Antibody binding to an Ada DNA repair metal-binding domain

Target sequence: MAINVNSRFGFRFLGDLKNKIYHDLYNEKHDCRVNQIITSGNGVRFEPDNEQQAEKEGFSKCSNCLK

Starting antibody Fv: VH: EVQLVESGGGLVQPGGSLRLSCAASGFSVRTYFVHWVRQAPGKGLEWVAYIHPNLRATYYADSVKGRFTISADTSKNTAYLQMNSLRAEDTAVYYCARDHVDEETDTLYFAYWGQGTLVTVSS VL: DIQMTQSPSSLSASVGDRVTITCRASQSISDYLAWYQQKPGKAPKLLIYSASTLQSGVPSRFSGSRSGTDFTLTISSLQPEDFATYYCQQVFNSGPYTFGQGTKVEIK

Co-folded model of the target and the binder:
Amino acid sequence: MAINVNSRFGFRFLGDLKNKIYHDLYNEKHDCRVNQIITSGNGVRFEPDNEQQAEKEGFSKCSNCLK
Amino acid sequence: EVQLVESGGGLVQPGGSLRLSCAASGFSVRTYFVHWVRQAPGKGLEWVAYIHPNLRATYYADSVKGRFTISADTSKNTAYLQMNSLRAEDTAVYYCARDHVDEETDTLYFAYWGQGTLVTVSS
Amino acid sequence: DIQMTQSPSSLSASVGDRVTITCRASQSISDYLAWYQQKPGKAPKLLIYSASTLQSGVPSRFSGSRSGTDFTLTISSLQPEDFATYYCQQVFNSGPYTFGQGTKVEIK
Repeated sequence: MAINVNSRFGFRFLGDLKNKIYHDLYNEKHDCRVNQIITSGNGVRFEPDNEQQAEKEGFSKCSNCLK
Repeated sequence: EVQLVESGGGLVQPGGSLRLSCAASGFSVRTYFVHWVRQAPGKGLEWVAYIHPNLRATYYADSVKGRFTISADTSKNTAYLQMNSLRAEDTAVYYCARDHVDEETDTLYFAYWGQGTLVTVSS
Repeated sequence: DIQMTQSPSSLSASVGDRVTITCRASQSISDYLAWYQQKPGKAPKLLIYSASTLQSGVPSRFSGSRSGTDFTLTISSLQPEDFATYYCQQVFNSGPYTFGQGTKVEIK
């Protein structure tokens, strides 16, 4: 799928442990500051890779990429 | 001090295999992208692959996909590039590099490079 | 993949000259572009990131700019230590981090 190629990580939803917000990497925005999340060590994946799992783990939607 | 040291280059016949190592110090490979970039003699830079071990993320250039495998051993703080089915066009100096992210702009660049290791694929 | 078309492939210049090198991206990459300098036998050295931000320790004679998908590296007054090969690199999040093919700056 072309959408999967746009995720440079091979997964869709990225959690930010510091801010307890998750991002949709298929709709990544510059203001999501994904590079900093990854480099700071605050990045986490979800298994399964979906919004339901992210919210179950206490993460809230990013207002930039998830509304 | 961040340092990257490549090793494992050498002369290999077409169709052969070689494993390159990138030993890191001054940071943990677990939480950063580690990249391989190659440069054929007299040619420009070509990005090859990256790994982010913590996120289990890997990505390959089309020119090497299916033939090269990037991996890491976080206990040894080392990344590896396994090169199989080598071809003459894989002849290059292979650099490993670590990215850096500017906090203000959230932009990435390759701030740290190793010295390179030469791979020659020749009969 | 995002292609970076760098020009010229080489140029000859004298100390004190103003030198301009350009890269064009095949699609929008915002400001996600870096410029590197490479001397023979050495790894590349970062000069500019985010299209126009000068890396710490890099002389102010180097500058970068963007107009749409066209990016420019300028050396305002070429010095002897600036004879090298220069590369642009896109670092946009939608593909591999491709380099331009390089520009060799030589002594006239």

The target came from an Ada DNA repair metal-binding domain-containing protein of candidate-phyla bacteria. All structures and effects on binding below were estimates from a structure prediction model, and none was measured. Antibody residues are labelled HC (heavy chain) or LC (light chain) and numbered sequentially along each chain, not by an antibody scheme. All other residues are the target's.

The site combined a helical region, including target H30, N35, Q36, I38 and T39, with loops bearing R8, F9, F11, E28, R33 and R45. In the starting model, HC F33 and the CDR-H2 loop covered a hydrophobic patch formed by target F9, F11 and I38. CDR-H3 ran along target R33 to T39, while LC Y32 met target H30. Each trial was compared with the parent sequence, meaning the best design up to that point.

Trial 1 changed HC L to M at position 55 and HC D to Q at position 102, and scored below the parent sequence. HC L55 in CDR-H2 had packed against target F11, I38 and V44, with a backbone hydrogen bond to R45, whereas HC D102 in CDR-H3 only grazed target Q36. The model could not place the variant reliably. Flexible methionine may have fitted the patch less well than branched leucine, but either change could have been responsible.

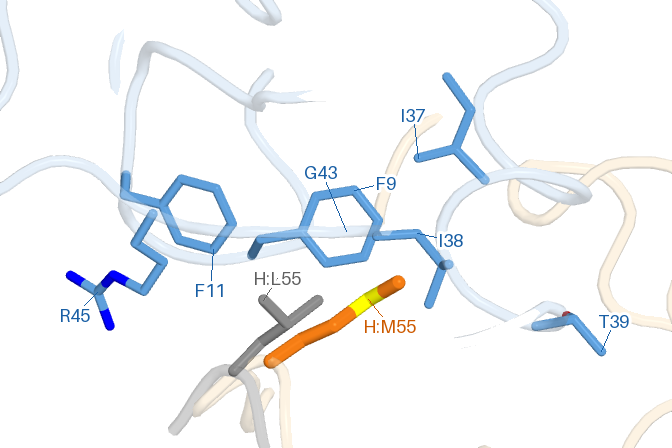
HC L to M at position 55, overlaid on the parent pose near target F11, I38 and R45, with the old side chain gray, the new one orange and target residues blue. In every panel, a dashed line is a polar contact in that particular model; some don't hold up in repeat predictions, and the text doesn't count them.

Trial 2, HC D to G at position 106 in CDR-H3, was predicted to impair binding. The aspartate had rested against target R33, N35 and Q36 and hydrogen-bonded to the last two, including the Q36 backbone. With glycine, no dependable binding arrangement emerged. A carboxylate can accept hydrogen bonds from backbone NH groups at the start of a helix, and removing it plausibly cost the loop an anchor.

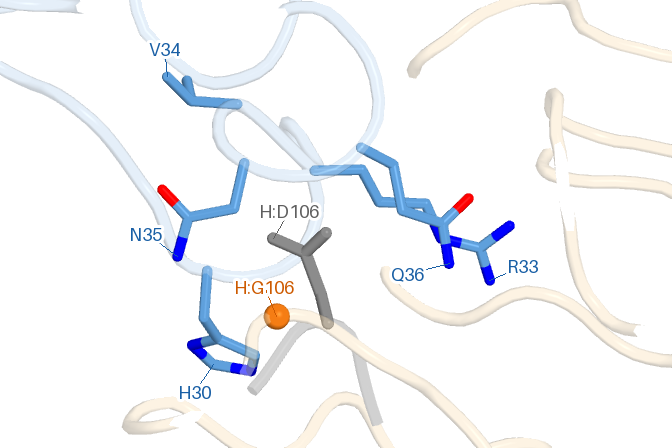
HC D to G at position 106, with target R33, V34, N35 and Q36.

Trial 3 combined HC F to H at position 33 with HC E to S at position 104, and was inferior by the score. HC F33 in CDR-H1 had lain against target F9 and I38, and HC E104 had bonded to target R33 through its own backbone. The variant's placement was uncertain. Polar histidine seemed a poorer partner for the hydrophobic patch, though losing a negative charge near an arginine could also have mattered.

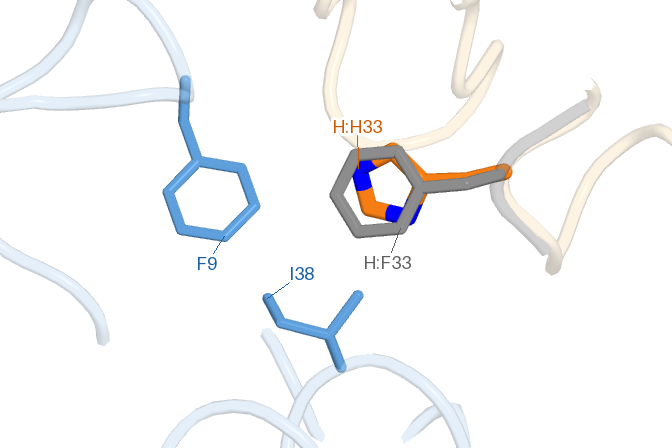
HC F to H at position 33, superimposed on the parent pose beside target F9 and I38.

In trial 4, HC R to P at position 56 and LC N to I at position 93 made binding less likely, by the model. HC R56 had packed on target R45, despite their like charges, and formed a salt bridge with E47. LC N93 in CDR-L3 had leaned on target E28. No trustworthy pose remained to show new contacts. Proline restricts the backbone and lacks an NH group, so it may have distorted CDR-H2, but its effect could not be separated from the isoleucine's.

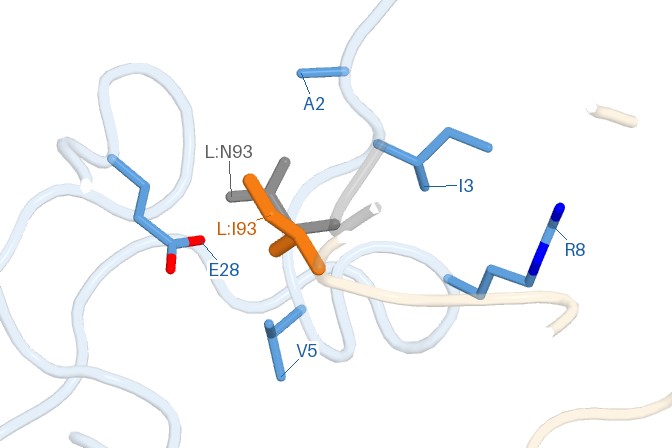
LC N to I at position 93, with target V5, R8 and E28.

Trial 5, HC D to W at position 106, was computed to be unfavorable. The aspartate's network with target N35 and Q36 gave way to a complex the model could not settle. Since both glycine and tryptophan fell short, the position probably needed particular hydrogen-bond acceptors, which bulk could not replace.

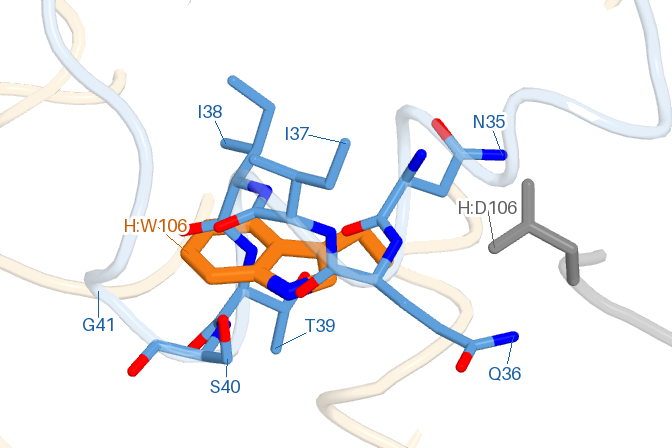
HC D to W at position 106, laid onto the parent pose near target N35, Q36 and T39.

Trial 6 changed LC G to L at position 95 in CDR-L3 and was predicted to improve binding. Glycine had made no lasting contact, but leucine packed against target R8. Arginine has a hydrocarbon stem beneath its charged tip, which can make it a good neighbor for a nonpolar side chain. That packing apparently outweighed the loss of the salt bridge between HC R56 and target E47. This variant became the parent sequence.

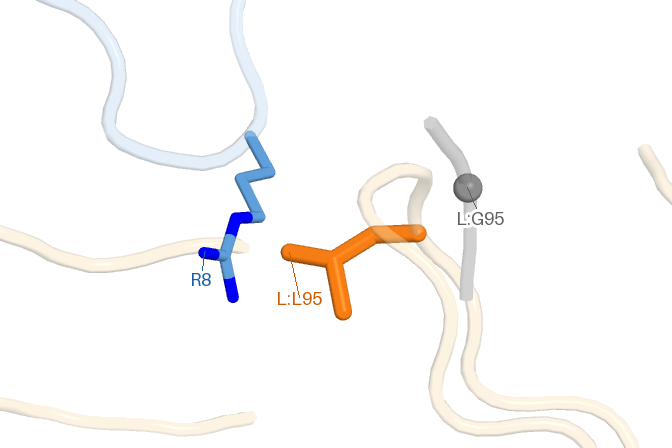
LC G to L at position 95, beside target R8.

Trial 7 paired HC L to I at position 108 with LC S to D at position 30, and scored above the parent sequence. In CDR-H3, the leucine had brushed target N35, and isoleucine brushed both N35 and R8. LC position 30 in CDR-L1 had no steady contact with either side chain. Meanwhile HC V101, HC E103 and HC D106 each lost an interaction with target Q36. The contacts did not explain the gain or show which change supplied it. Both were carried forward.

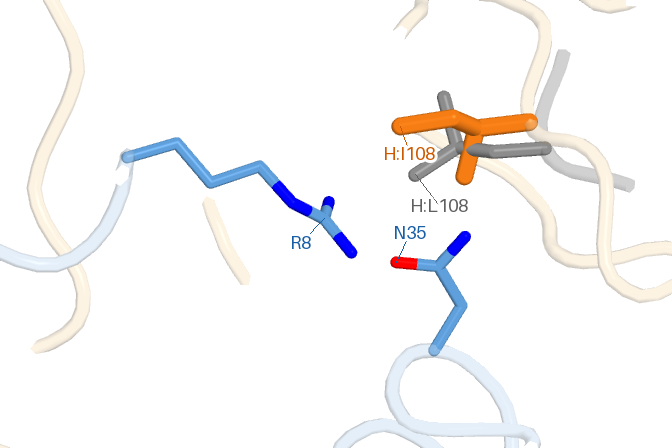
HC L to I at position 108, with target R8 and N35.

Trial 8, HC R to N at position 56, was inferior by the score. Asparagine kept the backbone hydrogen bond to target R45 and removed the close approach of like charges, while HC V101 and HC D106 gained packing on target Q36. These shifts looked helpful and left the result unexplained. Relieving an apparent repulsion was not enough, so HC R56 stayed.

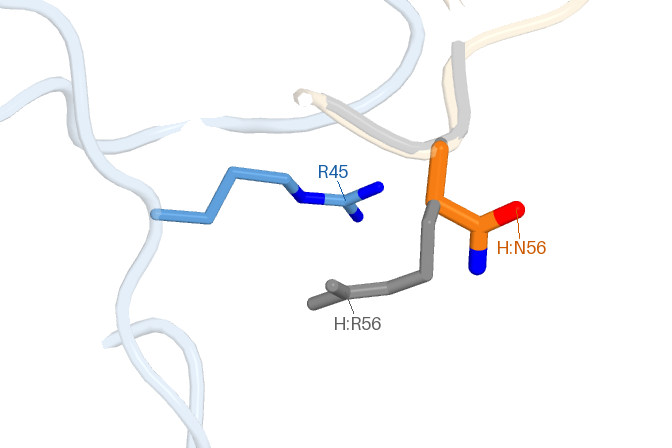
HC R to N at position 56, next to target R45.

With HC I to S at position 108, trial 9 scored below the parent sequence. Isoleucine had lightly touched target R8 and N35, but serine reached only N35, and the backbone bond from HC R56 to target R45 disappeared. A larger hydrophobic side chain may have helped fill this space or support CDR-H3.

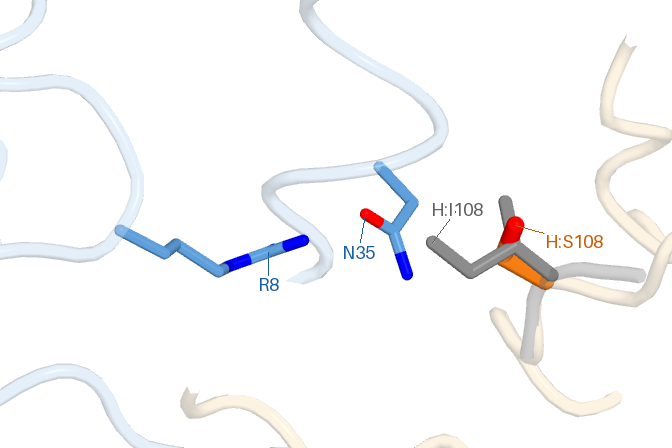
HC I to S at position 108, with target R8 and N35.

Trial 10, LC N to L at position 93, was computed to be favorable. By this stage the asparagine only skimmed target N4, R8 and E28. Leucine packed on target E28 and K29, presumably using the methylene groups beneath their charged ends, much as LC L95 might have done with target R8. The isoleucine of trial 4 had come with a proline, so it was no fair test of a hydrophobic residue here. LC L93 joined the parent sequence.

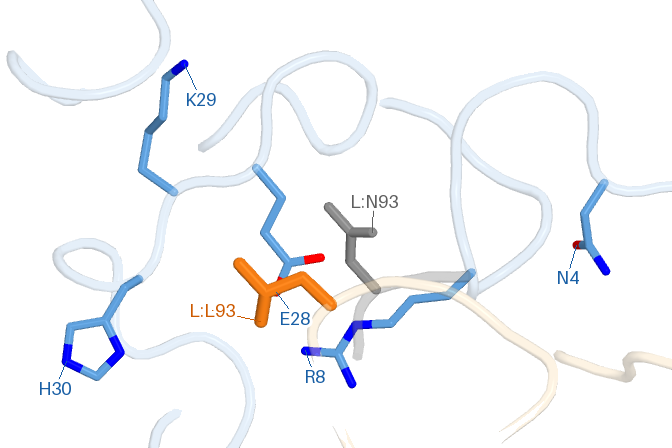
LC N to L at position 93, near target R8, E28 and K29.

Trial 11 changed HC D to A at position 99 and was predicted to impair binding. Neither side chain, at the base of CDR-H3, held a contact with the target. Elsewhere, HC H52 gained a hydrogen bond to the backbone of target I38, HC L55 packed on target G43, and the HC E103 backbone bonded to target Q36. Those gains could not account for the decline. The aspartate may have had a role in shaping its own loop.

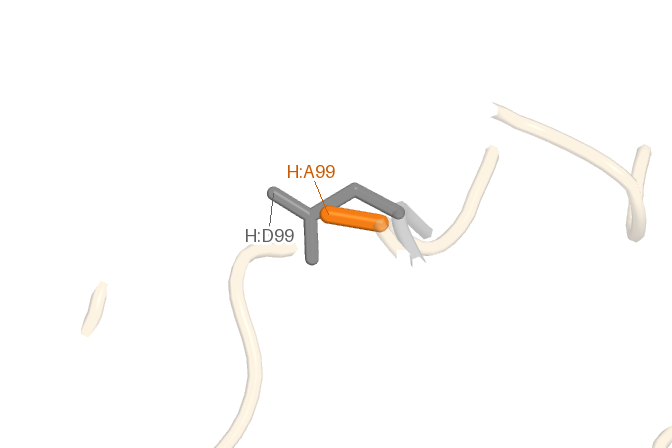
HC D to A at position 99, with no target residue near enough to draw.

Trial 12 made the changes LC L to N at position 93 and LC Y to I at position 97, and scored far below the parent sequence. The leucine had packed on target E28 and K29, and the tyrosine had hydrogen-bonded to target R8. The model found no convincing pose without them. Trial 10 had already favored leucine over asparagine, and the larger drop here suggested that the tyrosine mattered too, although it was never changed alone.

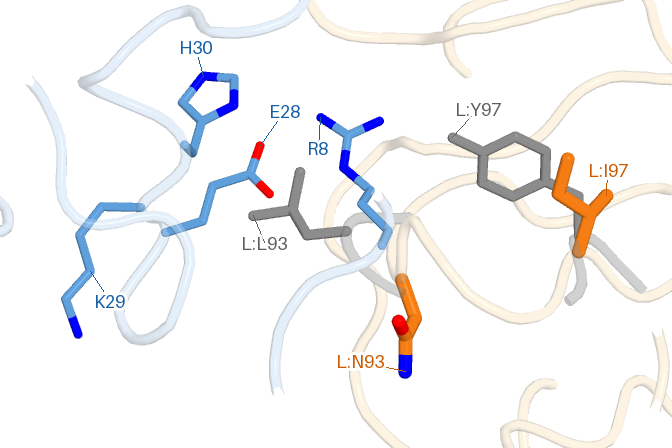
LC L to N at position 93 and LC Y to I at position 97, overlaid on the parent pose near target R8, E28 and K29.

In trial 13, HC A to Y at position 57 made binding much less likely, by the model. This CDR-H2 alanine had sat in light contact with target F9 and F11, and with tyrosine the antibody could not be positioned with confidence. An aromatic ring might seem a natural partner for phenylalanines, but it may have been too large to leave the surrounding fit intact.

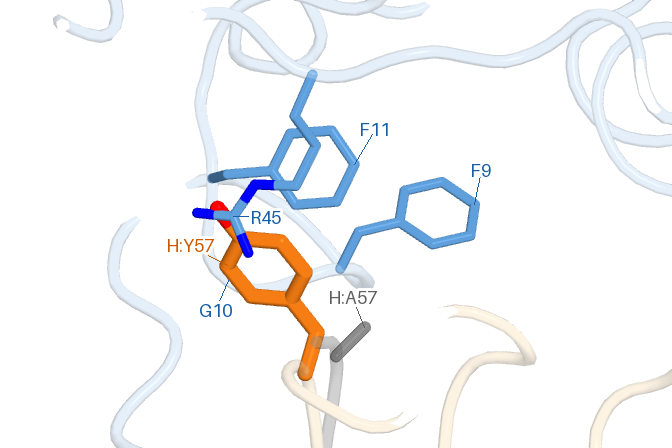
HC A to Y at position 57, superimposed on the parent pose by target F9, G10 and F11.

Trial 14 changed HC N to Q at position 54 and LC F to G at position 92, and was superior by the score. HC position 54 in CDR-H2 had no steady target contact before or after. LC F92 had none either, and the glycine only just reached target R8. Removing the ring may have let CDR-L3 settle differently, but the contacts offered little explanation and neither change was isolated. Both entered the parent sequence.

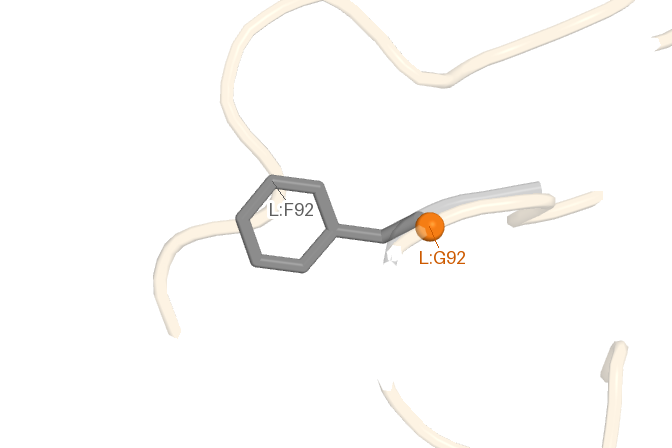
LC F to G at position 92, with no target residue close enough to be shown.

Trial 15 tried HC A to Y at position 57 on this new parent sequence and was computed to be strongly unfavorable. Alanine had only grazed target F9. This time tyrosine packed on target R8, F9 and G10 and hydrogen-bonded to their backbone, and HC L55 gained packing on target R45. A richer set of contacts thus accompanied a much poorer prediction, perhaps because accommodating the ring strained the rest of the interface.

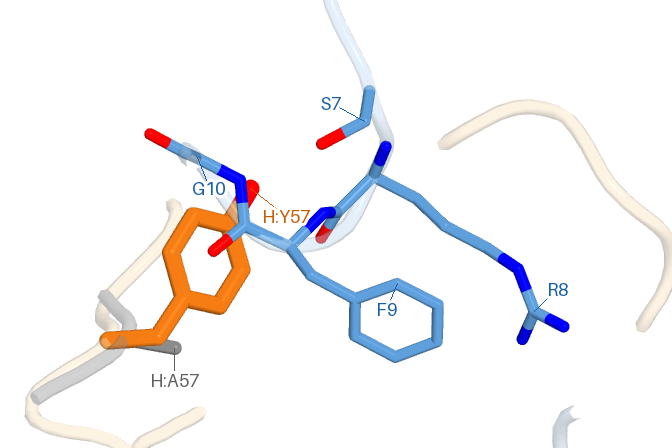
HC A to Y at position 57, with target S7, R8, F9 and G10.

Trial 16, HC D to L at position 106, was predicted to impair binding severely. In the parent sequence, the aspartate packed on target R33 and N35 and hydrogen-bonded to the backbone of V34, N35 and Q36. Leucine left the binding mode unresolved. It has a similar branched shape but no side-chain acceptors, so this result, with those for glycine and tryptophan, pointed to the carboxylate as the important feature.

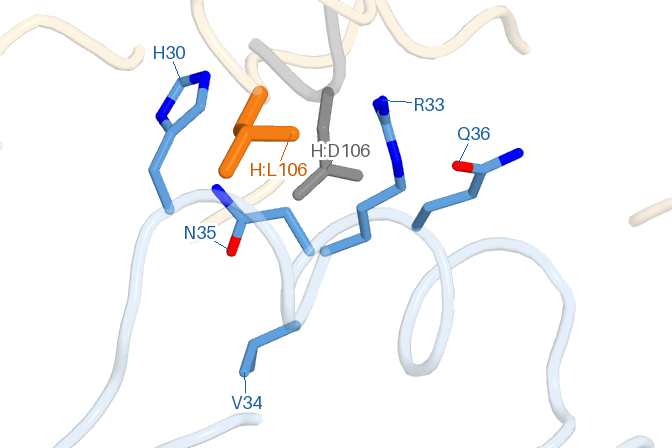
HC D to L at position 106, with target R33, V34, N35 and Q36.

Trial 17 repeated HC D to A at position 99 and scored below the current parent sequence. Again neither residue engaged the target. HC H52 and HC Q54 gained hydrogen bonds to the backbone of target I38 and G41, respectively, and HC L55 packed on target G43. The same outcome on different backgrounds supported an indirect role for the aspartate, which the contacts did not reveal.

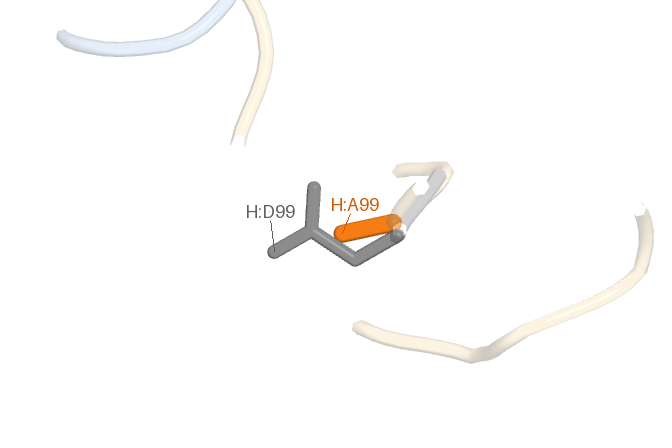
HC D to A at position 99, where no target residue lies within drawing range.

Trial 18 combined HC A to Y at position 57 with LC S to F at position 94, and was greatly inferior by the score. Tyrosine packed on target F9, which alanine had only brushed, but HC F33 lost its packing on target I38. LC position 94 had no stable contact either way. Since the tyrosine alone had caused a large drop in trial 15, it was the likely cause here.

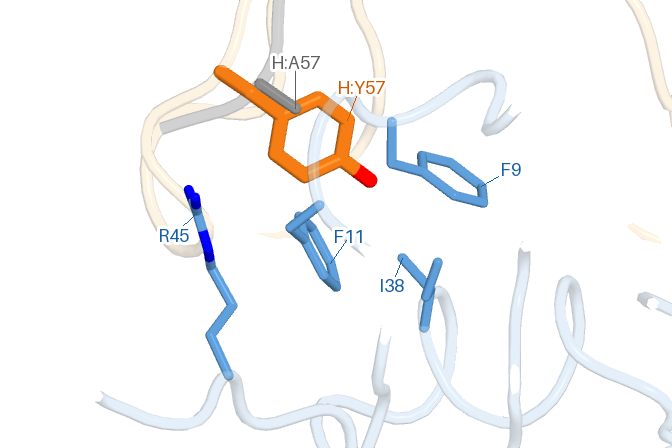
HC A to Y at position 57, among target F9, F11, I38 and R45.

The best design overall came from trial 14. It scored far above the starting antibody and had a confidently predicted interface. It carried HC Q54 and I108, together with LC D30, G92, L93 and L95.

Final sequence: VH: EVQLVESGGGLVQPGGSLRLSCAASGFSVRTYFVHWVRQAPGKGLEWVAYIHPQLRATYYADSVKGRFTISADTSKNTAYLQMNSLRAEDTAVYYCARDHVDEETDTIYFAYWGQGTLVTVSS VL: DIQMTQSPSSLSASVGDRVTITCRASQSIDDYLAWYQQKPGKAPKLLIYSASTLQSGVPSRFSGSRSGTDFTLTISSLQPEDFATYYCQQVGLSLPYTFGQGTKVEIK

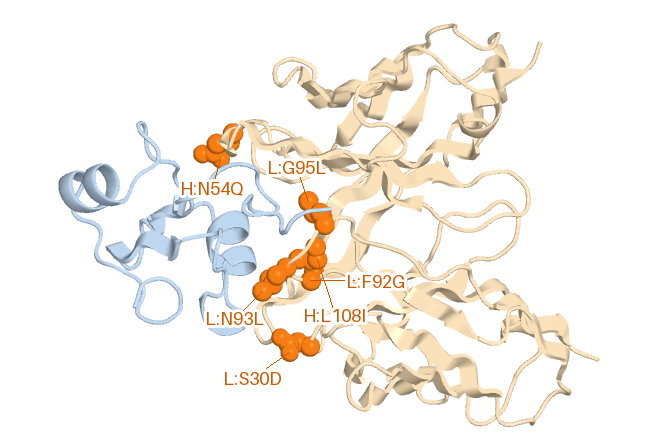
The whole final complex, with the target pale blue, the antibody pale orange and the side chains that differ from the start as orange spheres.

The predictions favored a short, negatively charged hydrogen-bond acceptor, HC D106, against the backbone of target V34 to Q36. Beside it, HC V101 and HC I108 packed on target N35, and the backbone of HC E103 and HC E104 bonded to target R33. The hydrophobic patch of target F9, F11 and I38 was covered by HC F33 and HC L55, though these were changed only in pairs. The clearest predicted gains came from leucines at LC positions 93 and 95, against the long side chains of target E28, K29 and R8. Tyrosines completed the modelled interface, with HC Y50 and LC Y97 bonding to target R8, and LC Y32 to target H30.

The predictions also favored keeping HC A57 small and retaining HC R56 and HC D99. They argued against tyrosine at HC position 57, serine at HC position 108 and any loss of the carboxylate at HC position 106. Extra contacts alone were a poor guide to predicted binding at this site.